# An antibody Fv against a YozE SAM-like domain

The surface this antibody covered ran across the target's helices, along a short strand and onto neighbouring loops. The target was a YozE SAM-like domain-containing protein from Lactobacillaceae.

Target sequence: MEFDSVREAMEFLISYNESPRENMKVDGHEPSFEDLQEANREALYSACDLLGMSDLYLHLDEQTA

Starting Fv: VH: EVQLQQSGAELVKPGASVKLSCKASGYTFTNSWMHWVKQRPGQGLEWIGLIFPDLNIEYYNEKFKTRATLTVDKSSSTAYMQLSSLTSEDSAVYYCAREVYIGDYFTIDVWGTGTTVTVSS VL: QIVLTQSPALMAASPGEKVTITCSVSSSSSNGYVHWYQQKSETSPKPWIYGTSNLFSGVPIRFSGSGSGTSYSLTISSLEAEDAATYYCQQSPGNGLTFGGGTKLEIK

Every structure and binding outcome here was computed, and none was measured. H: and L: mark the antibody's heavy and light chains, each numbered sequentially, and target residues carry no prefix. Each mutant was built on, and compared with, the baseline, the best design up to that point.

## CDR-H2 and the target's strand

We begin with H:L55G/H:E58P. The leucine had rested against M1, F12 and A39, while the glutamate paired its backbone with K25 and hydrogen-bonded to the backbone of D27 and G28. This mutant's predicted affinity was far below the baseline's. No reliable pose emerged. Glycine removes packing and proline lacks a backbone NH, so either could have been responsible.

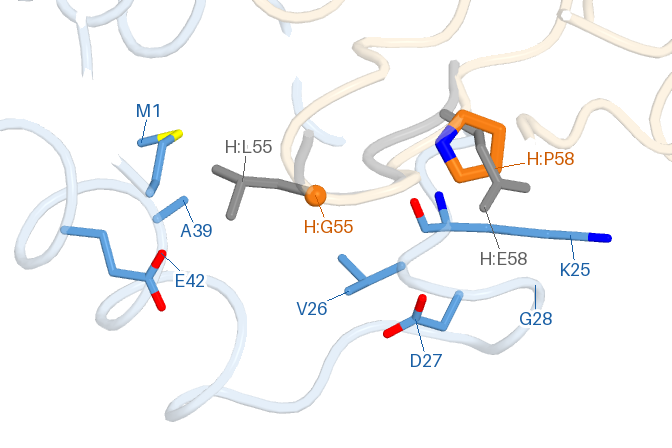
H:L55G/H:E58P laid onto the earlier pose near M1, K25 and D27, with old side chains gray, new ones orange and target residues blue. The close-ups each come from a single predicted structure, whose polar contacts are dashed; the discussion ignores those that don't recur across predictions.

H:E58H changed only that strand-pairing glutamate. The model suggested that it left affinity lower than before. The binder could not be placed with confidence. Perhaps histidine could not replace the carboxylate as an acceptor for the target's backbone.

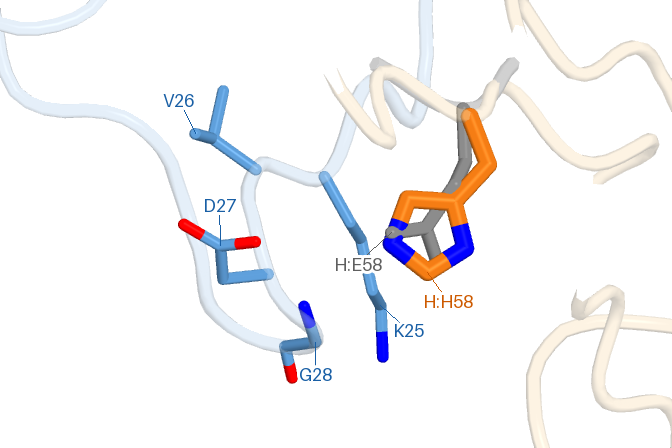
H:E58H beside K25, V26, D27 and G28.

H:E58Y put tyrosine in the same spot beside K25. The binder ended up binding much worse in the prediction. Its pose was again uncertain, and both rings' results suggested a site suited to a flexible, acidic side chain.

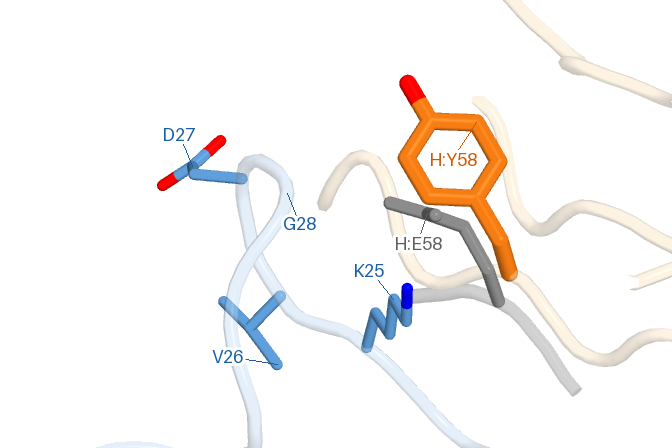
H:E58Y with target residues K25 to G28.

## The helical face and its borders

H:F106Y/L:N95D altered a CDR-H3 phenylalanine lying on E11 and S15, and a CDR-L3 asparagine touching S19. Judged against the baseline, the pair conferred diminished predicted binding. There was no dependable pose to explain why, though extra negative charge might sit poorly near this acidic target.

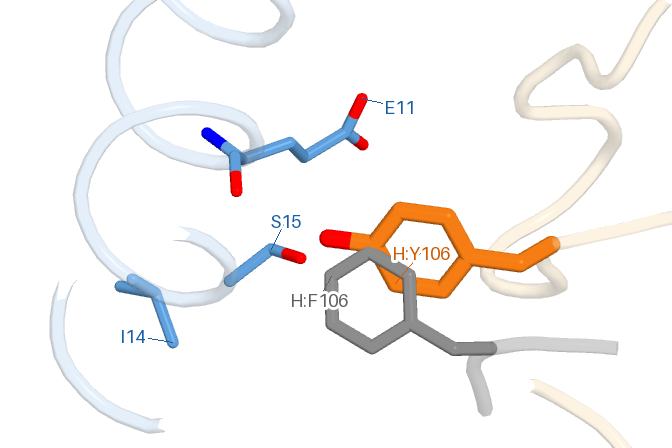
H:F106Y near E11, I14 and S15.

H:D54A/H:L55K replaced a CDR-H2 aspartate touching M1 and the leucine against M1, F12 and A39. Computed affinity was far higher than the baseline's. Both new residues touched M1, and the lysine formed salt bridges with E38 and E42. Removing an acid and adding a base probably suited that negative patch, although their contributions were not separated. This mutant became the baseline.

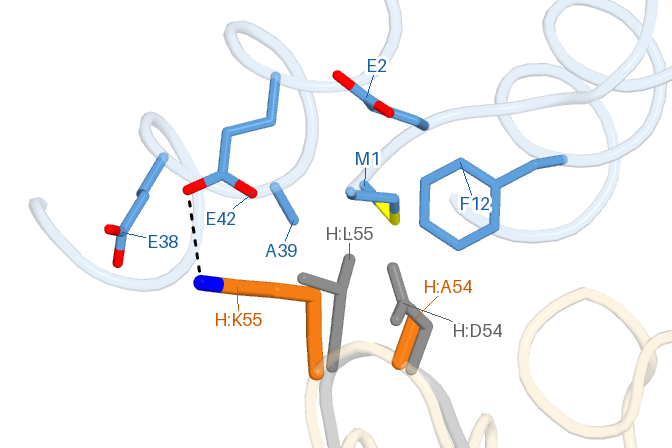
H:D54A/H:L55K among M1, F12, E38 and E42.

H:F52Y/H:K55M changed the CDR-H2 ring nestled against M1, F3 and F12, along with the lysine bridging E38 and E42. The model suggested weaker binding. Tyrosine kept the ring's contacts, while methionine settled against M1, F12 and A39. The lost salt bridges were a likely cost.

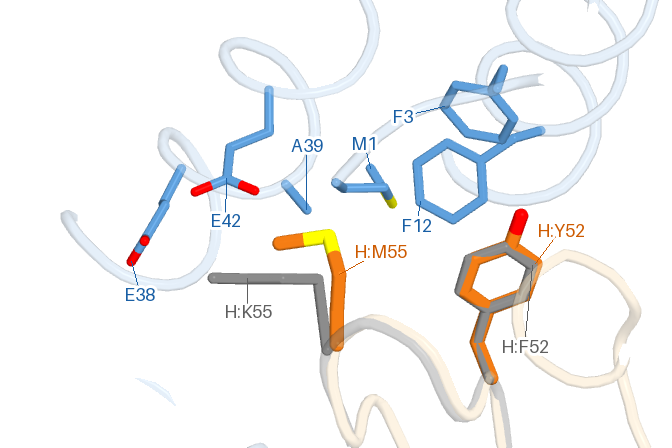
H:F52Y/H:K55M with M1, F3, F12, E38 and E42.

H:K55M/L:N95Y replaced that bridging lysine together with the asparagine hydrogen-bonded to S19. Here the binder was expected to bind worse. Tyrosine touched S19 and P20 and bonded to the E22 backbone, and methionine lay against M1, F12, A39 and E42. Both methionine mutants thus hinted that packing could not replace the charge.

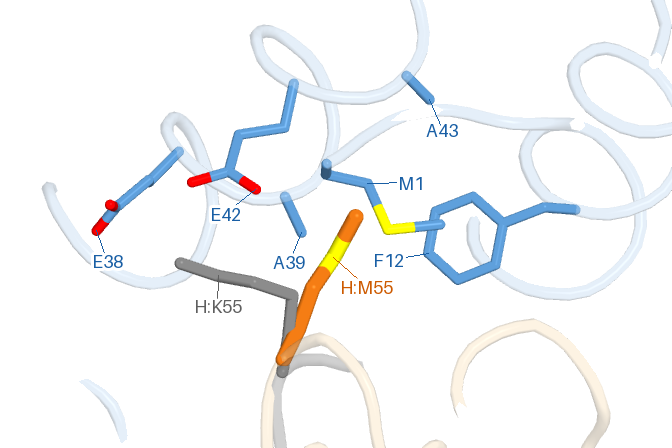
H:K55M near M1, F12, E38 and E42.

H:I57L/H:Y101M exchanged a CDR-H2 isoleucine on F12 and Y16 and a CDR-H3 tyrosine on E11. Against the baseline, this reduced modelled binding. Leucine additionally reached V26, methionine spread over R7, E8 and E11, and H:D104 engaged R7. However, H:W33 lost its hydrogen bond to S15, and contacts with M1 and N23 slipped, possibly reflecting a poorer overall fit.

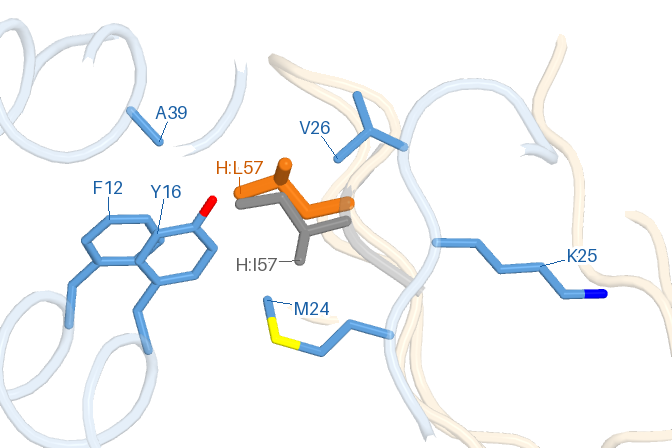
H:I57L beside F12, Y16 and V26.

H:I57L/H:Y59S combined the same substitution over F12 and Y16 with removal of a tyrosine covering S19 and M24. Predicted affinity fell far below the baseline's. No convincing pose was found. Serine may have left that surface uncovered, but neither substitution was tested alone.

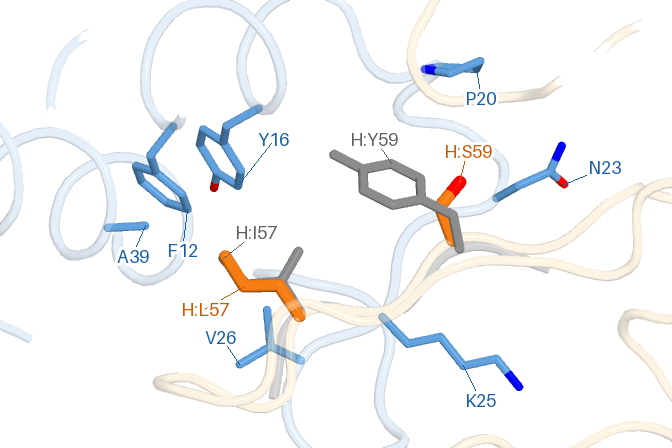
H:I57L/H:Y59S near F12, Y16, P20 and N23.

## CDR-H3 and the target's N-terminal region

H:F106K replaced only the phenylalanine on E11 and S15. The model suggested that it raised affinity. Lysine merely grazed S15, while the H:G103 backbone gained a hydrogen bond to R7. The loop may have settled differently, or positive charge may have suited the nearby acids, though the lysine made no salt bridge. The substitution was carried into the baseline.

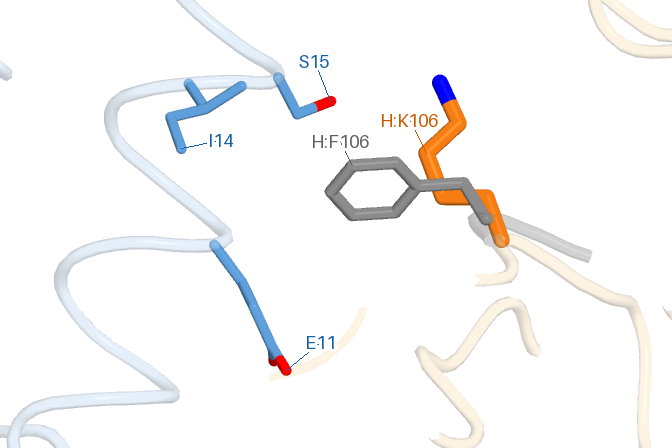
H:F106K alongside E11, I14 and S15.

H:F52N/H:Y101Q exchanged the rings on F3 and F12 and on E11 for amides. The binder ended up with much weaker predicted binding. Asparagine scarcely reached M1, and glutamine moved to E8. Despite new contacts at R7 and S15, H:T28 and H:N31 lost their hold on D4, F3 and E8. Losing aromatic packing plausibly loosened this end of the interface.

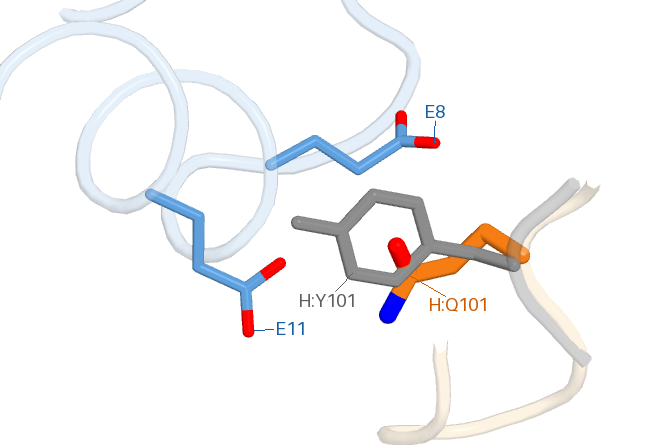
H:Y101Q near E8 and E11, with the old binder laid onto the new pose.

H:F52E/H:N56W changed the same phenylalanine and an asparagine bonded to D27 through both backbone and side chain. Relative to the baseline, computed binding was greatly diminished. The pose was unresolved. A charge against hydrophobic residues and a bulky ring at a polar contact were both plausible causes.

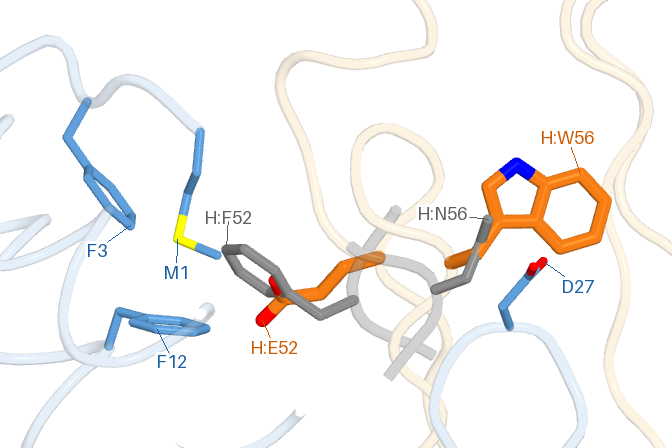
H:F52E/H:N56W with M1, F3, F12 and D27.

H:F52Y/H:K55R made conservative changes to the ring on F3 and F12 and the lysine at E38 and E42. Affinity was predicted to be lower than the baseline's. Arginine kept the salt bridges, but tyrosine touched M1 and F12 without F3, and hydrogen bonds from CDR-H1 to D4 and E8 disappeared. Charge alone was apparently insufficient, and shape may have mattered at either position.

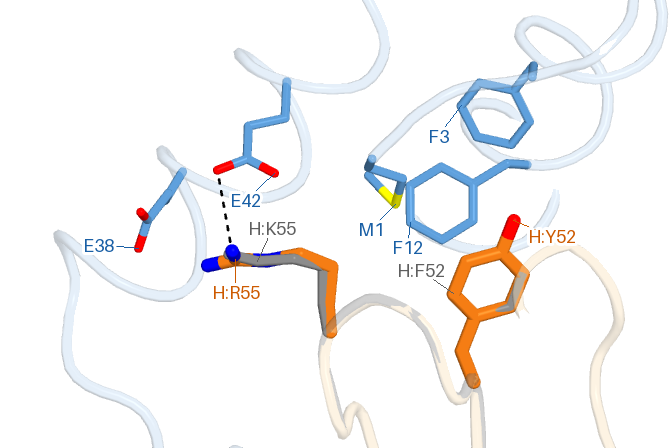
H:F52Y/H:K55R among M1, F3, F12, E38 and E42.

## The rim and the central contacts

H:S32K/L:G94S changed a CDR-H1 serine with no consistent target contact and a CDR-L3 glycine that only brushed P20. The model suggested higher affinity than before. Lysine formed a salt bridge with E8, H:N31 also leaned onto E8, and the new serine rested on P20. Either substitution could have helped by engaging an underused edge, and both joined the baseline.

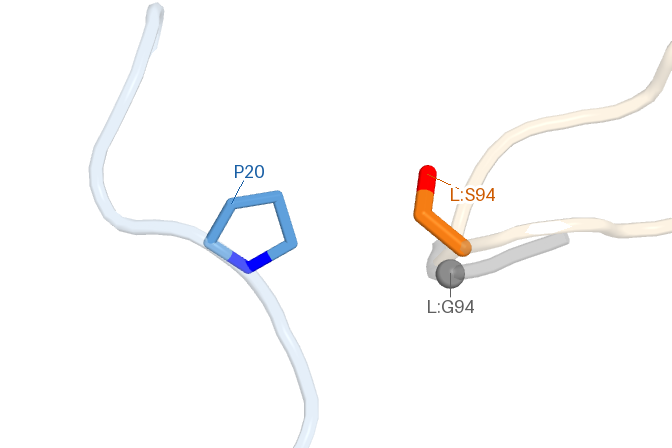
L:G94S next to P20.

H:F52A/H:D104W removed the ring against M1, F3 and F12 and a CDR-H3 aspartate that now formed a salt bridge with R7. This binder was expected to bind far worse. Modelling gave no trustworthy pose. It had presumably given up both a hydrophobic anchor and a charge pair.

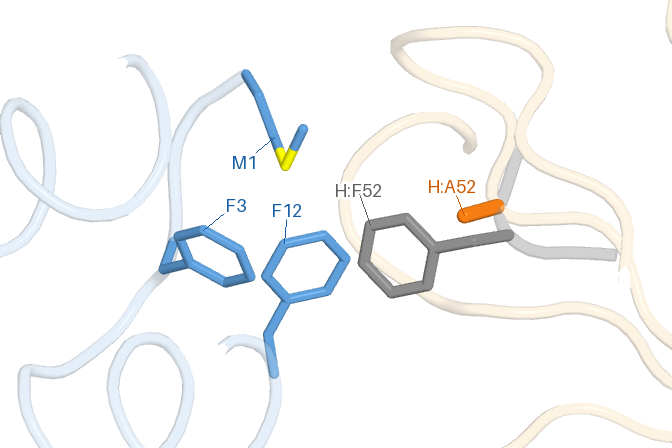
H:F52A facing M1, F3 and F12.

H:Y59R/H:K106S replaced the tyrosine over S19 and M24 and the lysine skimming S15. Compared with the baseline, it conferred weaker predicted binding. Arginine kept the tyrosine's partners and hydrogen-bonded to S19, while serine hardly reached E11. CDR-H1 rearranged around D4, losing H:N31's contact with F3 and its bond to E8. H:E99 sat close to E11, a repulsion that the lysine may previously have eased.

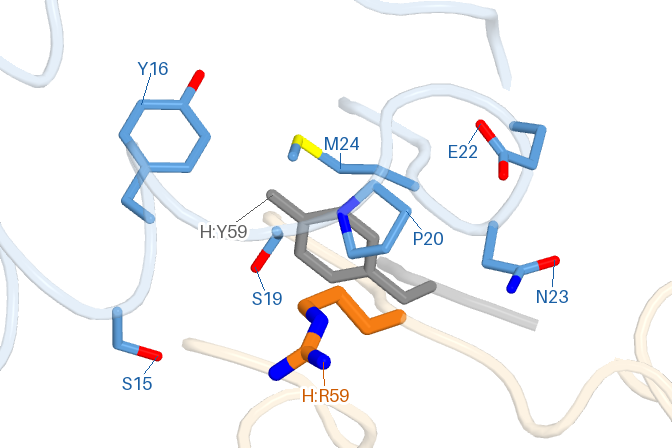
H:Y59R near Y16, S19 and M24.

H:Y101F removed the hydroxyl from the tyrosine lying on E11. Predicted affinity was about the same, and the baseline stayed unchanged. Phenylalanine still lay on E11, suggesting that the hydroxyl contributed little.

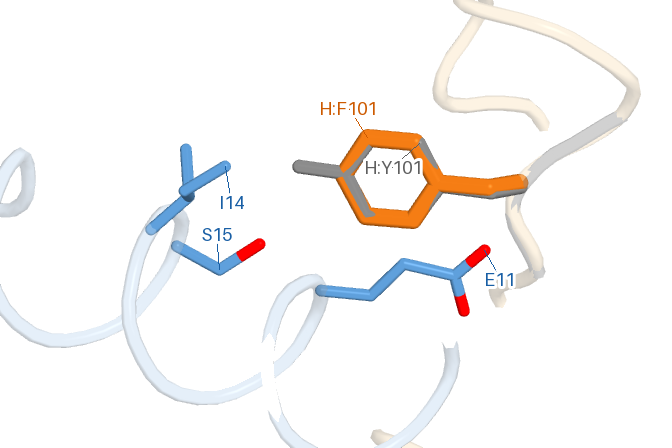
H:Y101F beside E11, I14 and S15.

## The whole interface

The best design carried H:S32K/H:D54A/H:L55K/H:F106K/L:G94S. It had a confidently modelled interface and was predicted to bind far better than the starting Fv.

Final Fv: VH: EVQLQQSGAELVKPGASVKLSCKASGYTFTNKWMHWVKQRPGQGLEWIGLIFPAKNIEYYNEKFKTRATLTVDKSSSTAYMQLSSLTSEDSAVYYCAREVYIGDYKTIDVWGTGTTVTVSS VL: QIVLTQSPALMAASPGEKVTITCSVSSSSSNGYVHWYQQKSETSPKPWIYGTSNLFSGVPIRFSGSGSGTSYSLTISSLEAEDAATYYCQQSPSNGLTFGGGTKLEIK

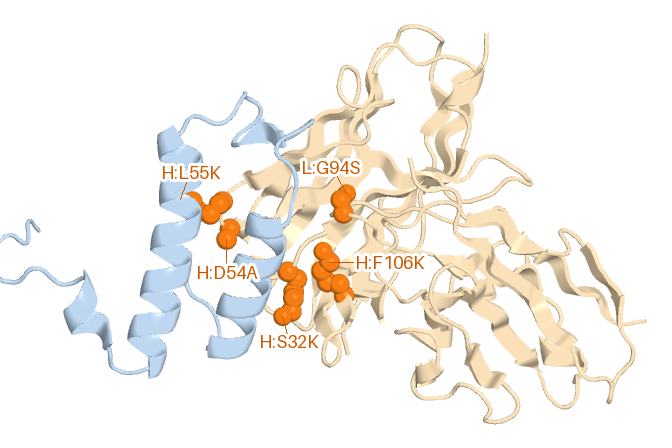
The final complex, with the target pale blue, the binder pale orange and side chains that differ from the start as orange spheres.

What did this target want? The predictions favored positive charge facing its acids, with H:K55 at E38 and E42, accompanied by a small, neutral H:A54, and H:K32 at E8, accompanied by L:S94 on P20. They also favored lysine over phenylalanine at H:106, for less clear reasons.

The preferred design kept a hydrophobic centre, with H:F52 on M1, F3 and F12, H:W33 on F12, H:I57 on F12 and Y16, and H:Y59 on S19 and M24. Around it, H:N56, H:E58 and H:Y60 paired with the target's backbone, and acidic H:D104 met R7. Either tyrosine or phenylalanine served at H:101.

The clearest thing to avoid was a ring in place of H:E58. Methionine at H:55 and every replacement tried at H:52, H:57 or H:59 also came with weaker predicted binding, though always alongside another substitution.